# Designing an antibody against a fish chemokine, one question at a time

## The starting design and how it sits

The target is a chemokine interleukin-8-like domain protein from Actinopteri, the ray-finned fishes. Chemokines are small secreted proteins that guide migrating cells.

Target sequence: MEWTLKTLGFLLAVALCLQLFHAQVGESVYVPVRCLCPKTNALVPEGFITTFSITEKGPHCKYDEIILTLKNKAEVCLSSEERQGKNLLSCWKRINKDESKKMLCLRRKKPHKK

The binder is an antibody Fv, a heavy chain (H:) and a light chain (L:), numbered sequentially along each chain rather than by an antibody scheme.

Starting design: VH: QVQLVQSGAEVKKPGSSVKVSCKASGGIDINRATSWVRQAPGQGLEWMGWINPFLDLTNYAQKFQGRVIITADESSNTAYMELNSLKSEDTAVYYCAKMSNWVDYRPPTDSIYGLDIWGQGTMVTVSS VL: DIVLTQTPLSLPVSLGDQASISCRSSQSVDDDDDWNELHWYLQKPGQSPKLLIYKHSYRASGVPDRFSGSGSGTDFTLKISRVEAEDLGVYFCSQLDWDLRTTFGAGTKLELK

Every structure here is modelled, and every verdict on binding is computed from how a structure prediction model rates the interface; nothing was measured.

In the starting model, the heavy chain covers the target's N41 to P45 loop and its neighbors. H:W50 rests on target P45, H:L55 on V76, and H:L57 and H:N59 on F48. H:N101 and H:V103 pair backbone to backbone with target A42 and T40, while H:Y105 lies against C35, C37, T40 and Y63. The light chain takes the other side: L:W35, L:W98 and L:L100 all meet target L43, L:E37 forms a salt bridge with R83, and L:D99 hydrogen-bonds to the backbone of E46 and G47.

Each design below alters the best design so far.

## L:D30H + L:D99R + L:L100V

Q: L:D30 has no steady target contact, L:D99 touches target P45 and bonds to the backbone of E46 and G47, and L:L100 packs against L43 and P45. What happens when they become histidine, arginine and valine?

A: The combination is predicted to bind far worse, so the best design so far is unchanged. The model settles on no trustworthy placement, so new contacts cannot be read. One plausible factor is the charge reversal at L:99, which faces a target tail rich in lysine and arginine.

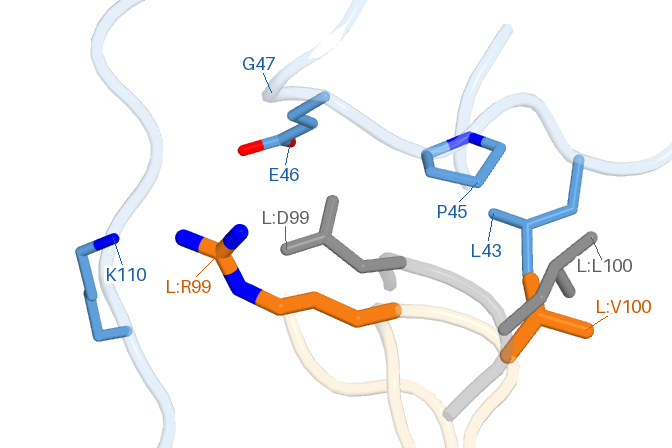
Old side chains in gray and new ones in orange for L:D99R and L:L100V, with target residues including L43, P45 and K110 in blue. Only one of the repeated predictions is pictured each time, with dashes for its possible hydrogen bonds; the text follows the consensus of the predictions, so the two can differ.

## H:N101R + H:S111V + L:W35Y

Q: H:N101 pairs with the backbone of target A42 and L43, H:S111 only brushes A42 and E82, and L:W35 packs on L43 and R83. How does the design respond to arginine, valine and tyrosine here?

A: These edits are predicted to be tolerated, with about the same binding, and they are not carried forward. H:R101 loses its steady contacts, H:V111 now packs on target A42, and L:Y35 keeps L43 but not R83. Tyrosine is still aromatic, which may be why L:35 copes.

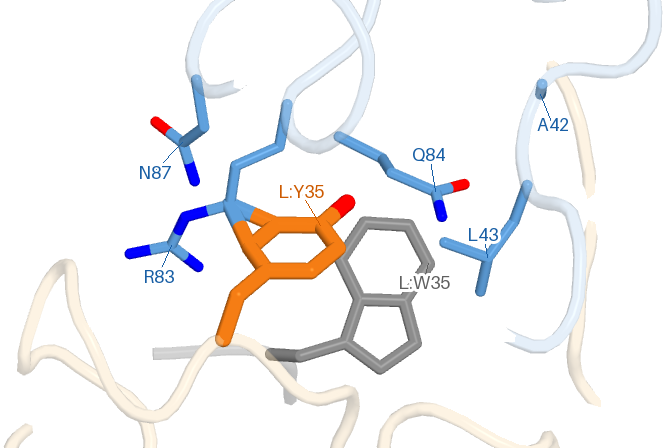
L:W35Y beside target residues including A42, L43 and R83.

## H:L55G + H:T109H + L:D34R

Q: H:L55 packs on target V76 and makes a backbone hydrogen bond to N72. H:T109 lies loosely near E81 and E82, and L:D34 near R83. What do glycine, histidine and arginine do in their places?

A: Together they are predicted to be deleterious, and the best design so far stands. No reliable new contacts emerge. L:R34 would put a positive charge near target R83, which is also positive, and that may contribute; the three edits cannot be separated.

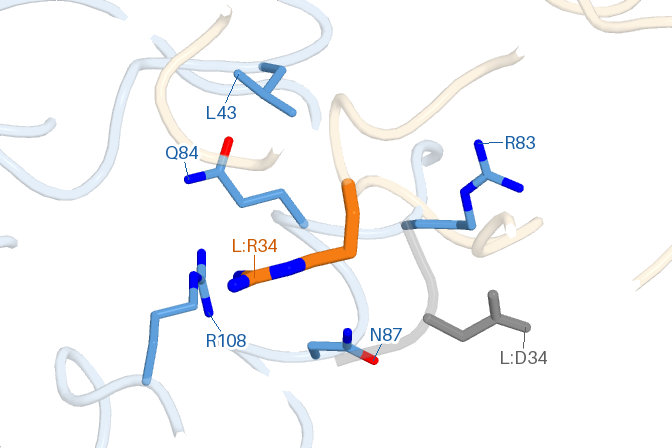
L:D34R, laid onto the earlier design's pose, near target residues including L43, R83 and R108.

## H:L57F + L:S28K

Q: H:L57 packs on target F48, and the backbone of L:S28 hydrogen-bonds to H112. Can phenylalanine and lysine take over?

A: This design is predicted to bind worse and is set aside. Its interface is not modelled with enough confidence to list contacts. L:K28 adds positive charge close to an already basic stretch of target, a likely handicap, though the part played by H:L57F remains open.

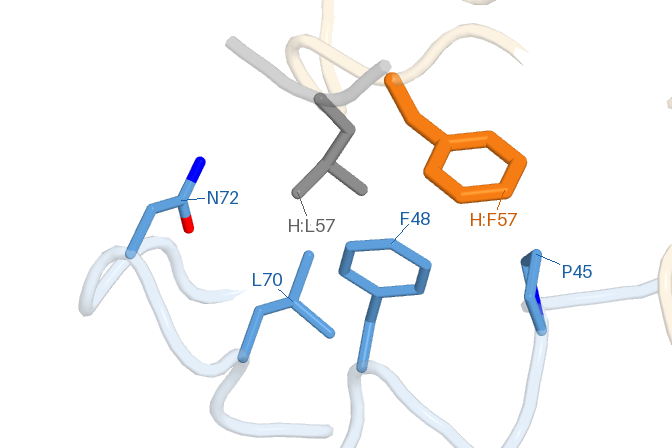
H:L57F near target P45, F48, L70 and N72.

## H:L57Y + L:D32E + L:W98Y

Q: The same H:L57 is edited again, now to tyrosine. L:D32, which grazes target N87, becomes glutamate, and L:W98, which packs on L43, Q84 and R108, becomes tyrosine. What follows?

A: The trio is predicted to be harmful, and none of it is kept. Again the new contacts are too uncertain to describe. An aromatic ring at H:57 has now appeared in two weaker designs, so it may be too bulky beside target F48, but neither design isolates it.

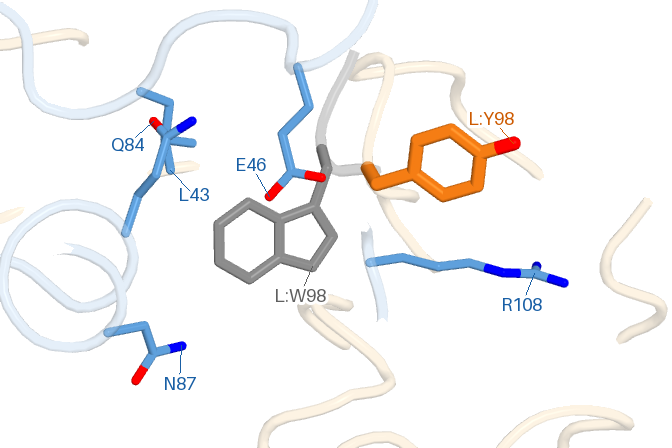
L:W98Y near target residues including L43, E46 and R108.

## L:D34I + L:L100W

Q: L:D34 sits near target R83 without firm contact, and L:L100 packs on L43 and P45. What changes with isoleucine and tryptophan?

A: The pair is predicted to be advantageous; this becomes the best design so far, and both edits are carried forward. L:I34 now packs on target E46, R83 and Q84, while L:W100 keeps L43 and P45. Elsewhere, H:Y105 gains a hydrogen bond to the backbone of C37. The larger nonpolar surface probably helps, though the two edits share the credit.

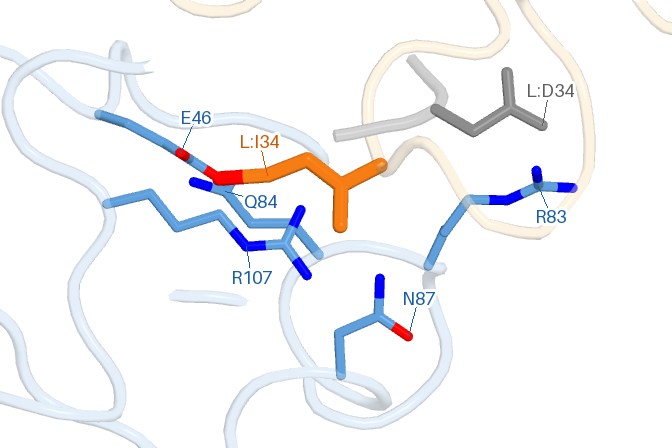
L:D34I, with the old binder laid onto the new pose, near target residues including E46, R83 and Q84.

## H:F54V + L:W35F + L:E37D

Q: In the current model H:F54 skims target N41 and V76, L:W35 packs on E46, and L:E37 has no steady contact. What do valine, phenylalanine and aspartate bring?

A: The design is predicted to bind better, and all three edits are carried forward into the new best. L:F35 packs on target L43, E46 and Q84, and L:D37 forms a salt bridge with R83, whose opposite charge makes it a natural partner. H:V54 still only skims N41. There are costs: H:Y105 loses its bond to C37, and H:Y113 its packing on A42.

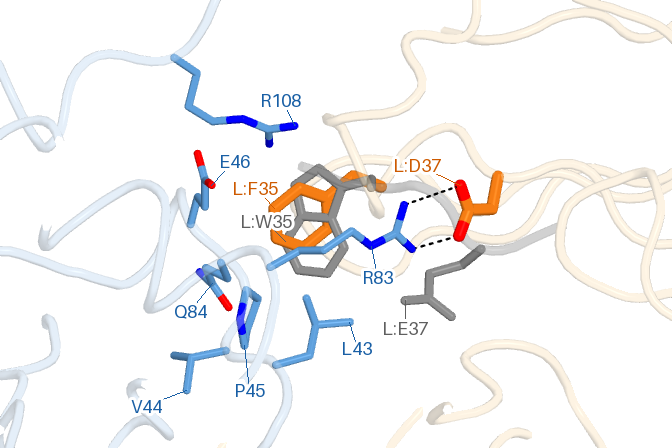
L:W35F and L:E37D near target residues including L43, E46 and R83.

## H:N59H + L:I34L + L:F35S

Q: H:N59 packs on target F48, L:I34 on L43, R83 and Q84, and L:F35 on L43, E46 and Q84. How well do histidine, leucine and serine substitute?

A: They are predicted to be very damaging, and the best design so far stays in place. L:S35 has no steady contact, L:L34 merely grazes target R83, and H:H59 touches F48 only lightly. H:V103 also loses its packing on T40. Serine is small and polar, so it likely cannot replace the ring at L:35.

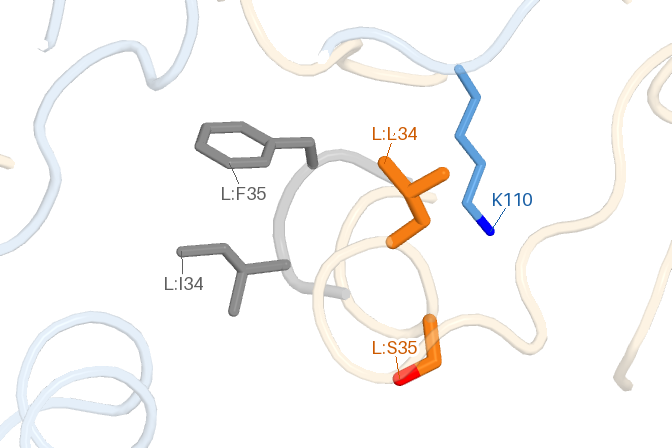
L:I34L and L:F35S, with the old binder laid onto the new pose, near target K110.

## H:Y105P + L:W98L

Q: H:Y105 packs on target C37, P38, T40 and Y63. L:W98 pairs backbone to backbone with E46 and packs on R108. Does the interface need these two aromatic side chains?

A: Their replacement is predicted to be neutral, so neither edit is adopted. H:P105 has no steady contact, yet H:L57 gains packing on target P45. L:L98 keeps the backbone pairing with E46 and packs on that residue too. A bond made by the backbone can outlast a change of side chain, which may explain part of the tolerance.

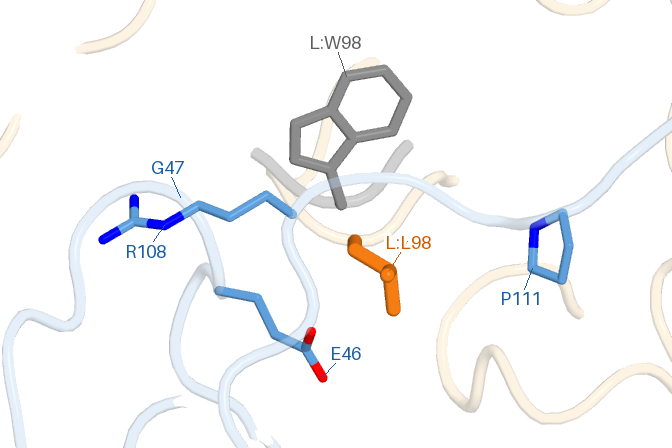
L:W98L near target residues including E46, G47 and R108.

## H:R32N + H:D56G + H:S111G

Q: H:R32 has no steady contact, the backbone of H:D56 hydrogen-bonds to target N72, and H:S111 hydrogen-bonds to E82. What if they become asparagine, glycine and glycine?

A: The set is predicted to be helpful. It becomes the best design so far, with all three edits carried forward. H:G56 keeps its backbone bond to target N72, as expected when the side chain is not involved. H:N32 grazes N41, and H:G111 only brushes E82 and R83. These contacts do not explain the improvement.

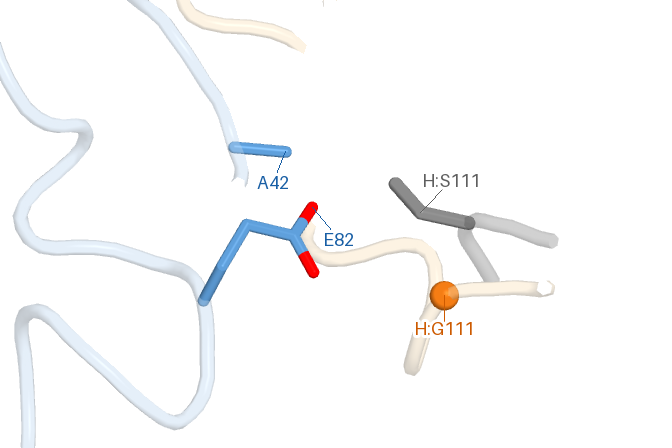
H:S111G near target A42 and E82.

## H:N101T + H:G114V + L:D33Y

Q: H:N101 now hydrogen-bonds to target N41 and to the backbone of L43, pairs with the backbone of A42 and packs on L43. H:G114 has no steady contact, and L:D33 hovers near R83 and R107. What do threonine, valine and tyrosine do?

A: This design is predicted to bind worse, and the edits are dropped. H:T101 keeps only the backbone pairing with target A42, H:V114 still touches nothing steadily, and L:Y33 packs on R108. H:Y105 loses its packing on C37, T40 and Y63. The contacts do not settle the cause, since losses at H:101 and H:105 were each tolerated in earlier designs.

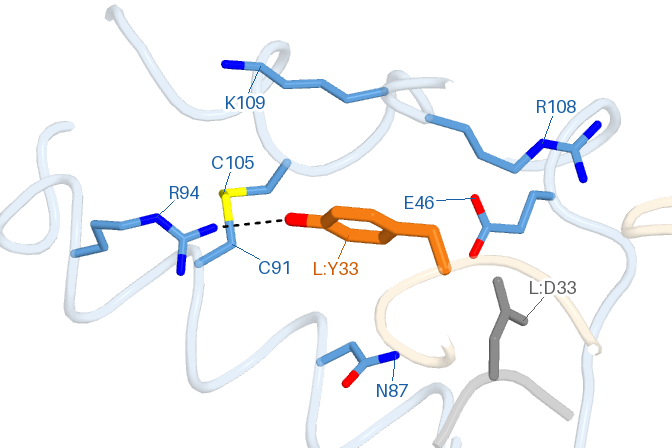
L:D33Y, with the old binder laid onto the new pose, near target residues including E46, N87 and R108.

## H:T109H + L:D33Y + L:I34D

Q: H:T109 holds target E82 with hydrogen bonds from both backbone and side chain. L:D33 hovers near R83 and R107, and L:I34 packs on L43, R83 and Q84. What comes of histidine, tyrosine and aspartate?

A: The three are predicted to be damaging, leaving the best design so far as it was. H:H109 only grazes target E82, L:Y33 packs on N87, and L:D34 skims R83 and R108. H:L55 also loses V44. A charged aspartate is a poor stand-in for nonpolar packing on L43, a likely part of the loss.

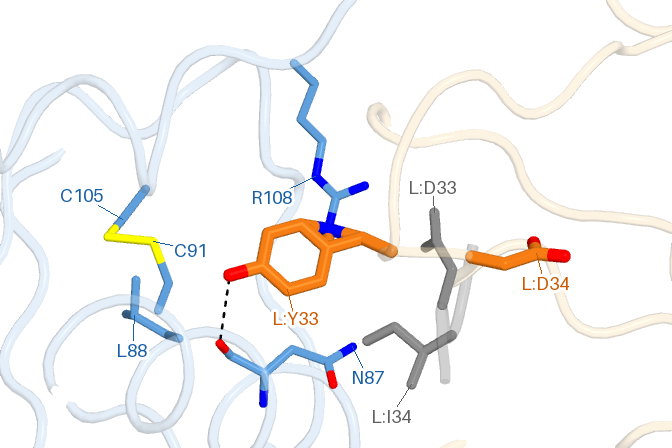
L:I34D and L:D33Y, with the old binder laid onto the new pose, near target residues including N87 and R108.

## H:N101H + L:D99S + L:R101G

Q: H:N101 has the bonds to target N41, A42 and L43 described above. L:D99 bonds to the backbone of G47, packs on F48 and forms a salt bridge with K109, while L:R101 sits near K109 with the same charge. What do histidine, serine and glycine change?

A: The combination is predicted to be deleterious and is not kept. H:H101 barely meets target A42, L:S99 lightly touches P45, G47 and F48, and L:G101 has no steady contact. L:W98 gains contacts with G47 and H:R106 packs on Y63, but H:Y105 loses C37, T40 and Y63. Uncharged serine cannot form the salt bridge to K109, which probably matters.

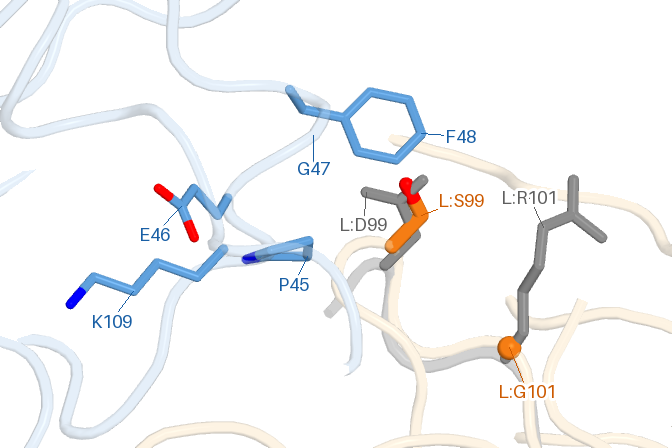
L:D99S and L:R101G near target residues including E46, G47 and K109.

## H:N101V + H:W102L + L:W98G

Q: H:N101 appears again, with the same contacts. H:W102 packs on target K39 and T40, and L:W98 pairs with the backbone of E46 and packs on E46, R107, R108 and K109. Can valine, leucine and glycine serve?

A: They are predicted to be harmless overall, with no clear gain, so the best design so far remains. H:V101 and L:G98 keep their backbone pairings with target A42 and E46, which may cushion the lost side-chain contacts. H:L102 only skims T40 and N41, and H:L55 loses V44. L:D32 gains a backbone hydrogen bond to N87, while H:D110 comes close to the like-charged E82.

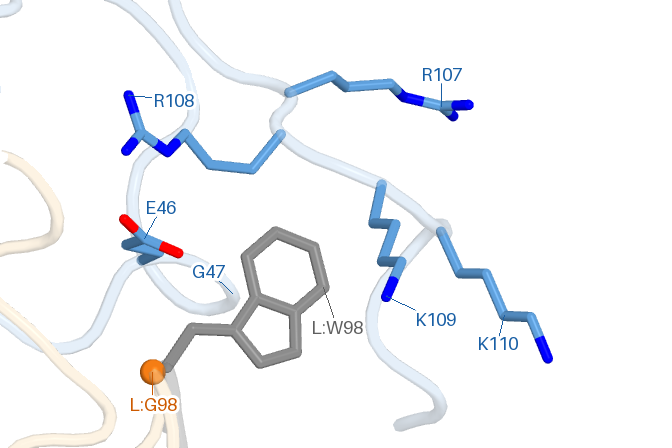
L:W98G near target residues including E46, R108 and K109.

## H:T109H + L:I34D

Q: Two edits return without L:D33Y. H:T109 still bonds to target E82, and L:I34 still packs on L43, R83 and Q84. What does this smaller combination show?

A: It is predicted to bind worse, and neither edit is kept. H:H109 just grazes target E82, and L:D34 has no steady contact. The loss therefore does not require L:D33Y. Swapping a nonpolar side chain for a charged one at L:34 is again a likely contributor, but H:T109H cannot be excluded.

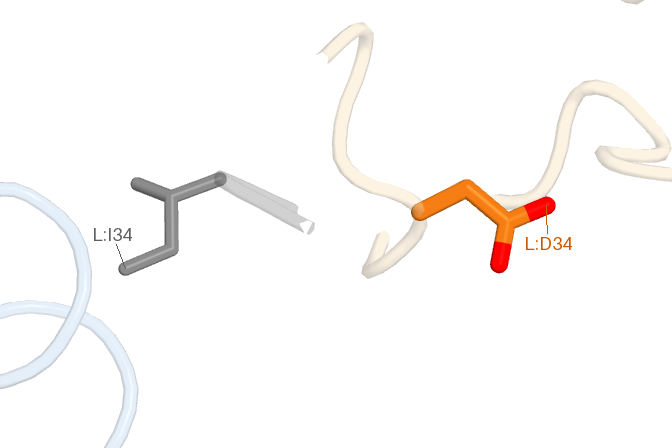
L:I34D, with the old binder laid onto the new pose and no target residue close enough to be drawn.

## H:L55I + H:D104S + H:Y105F

Q: H:L55 packs on target V44, P45, L70 and V76, with a backbone bond to N72. H:D104 lies against K39. H:Y105 packs on C37, P38, T40 and Y63, and hydrogen-bonds to E65 and the backbone of C37. What do isoleucine, serine and phenylalanine do?

A: Together they are predicted to be severely harmful, and the best design so far is retained. H:I55 keeps target L70, V76 and the N72 bond but loses V44 and P45. H:S104 only grazes T40, H:F105 packs on P38 alone, and H:W102 loses K39. Losing the negative charge of H:D104 beside positive K39 may contribute; the edits are not separated.

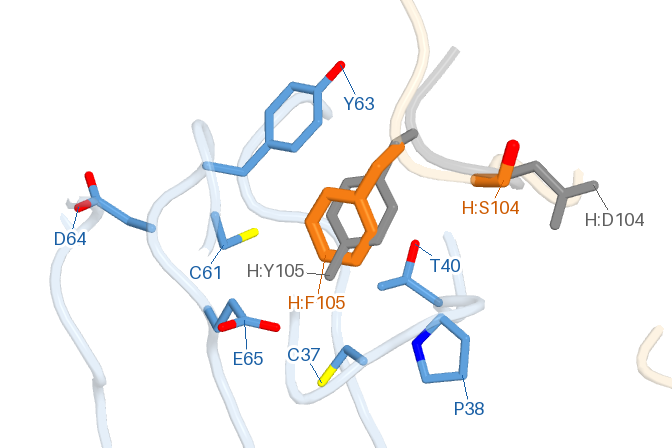
H:Y105F and H:D104S near target residues including C37, Y63 and E65.

## The best design overall

The overall best is the design that added H:R32N + H:D56G + H:S111G to the earlier H:F54V + L:W35F + L:E37D and L:D34I + L:L100W. It is predicted to bind far better than the starting design, with moderate confidence in its modelled interface.

Final design: VH: QVQLVQSGAEVKKPGSSVKVSCKASGGIDINNATSWVRQAPGQGLEWMGWINPVLGLTNYAQKFQGRVIITADESSNTAYMELNSLKSEDTAVYYCAKMSNWVDYRPPTDGIYGLDIWGQGTMVTVSS VL: DIVLTQTPLSLPVSLGDQASISCRSSQSVDDDDIFNDLHWYLQKPGQSPKLLIYKHSYRASGVPDRFSGSGSGTDFTLKISRVEAEDLGVYFCSQLDWDWRTTFGAGTKLELK

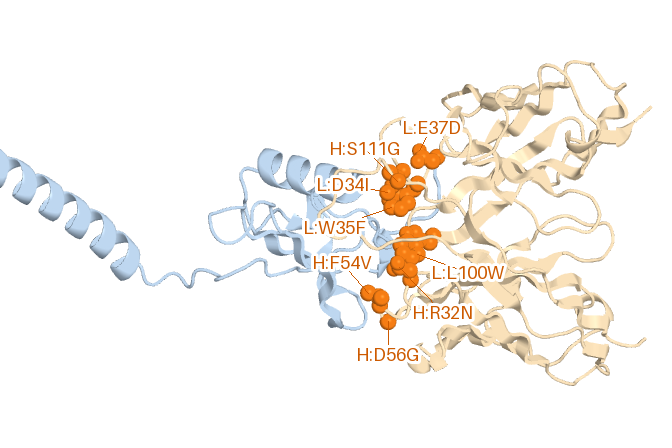
The whole final complex, with the target in pale blue, the binder in pale orange and the side chains that differ from the start as orange spheres.

## What this target wants from a binder

Around target L43 to F48, the predictions favor nonpolar and aromatic side chains. L:34 does best as isoleucine: arginine, aspartate and leucine all appear in weaker designs. L:35 wants a ring, with phenylalanine in the best design, tyrosine tolerated and serine in a much weaker one. Tryptophan at L:100 looks favorable, and valine there belongs to a much weaker design. Leucine remains the choice at H:55 and H:57, where every replacement tried sits in a weaker design.

Charge should complement the target. Acids suit L:37 facing R83, L:99 near K109 and H:104 near K39. Added positive charge near R83 or the basic tail is best avoided. Threonine at H:109 suits E82, since histidine appears only in weaker designs.

Some positions are more forgiving or unresolved. L:98 accepts leucine or glycine, though tyrosine occurs in a weaker design. H:101 accepts arginine or valine, but threonine and histidine occur in weaker designs. At H:105, proline is tolerated while phenylalanine falls in a much weaker design, so its role is unclear. Most edits came in groups, so these remain predicted preferences, not proven rules.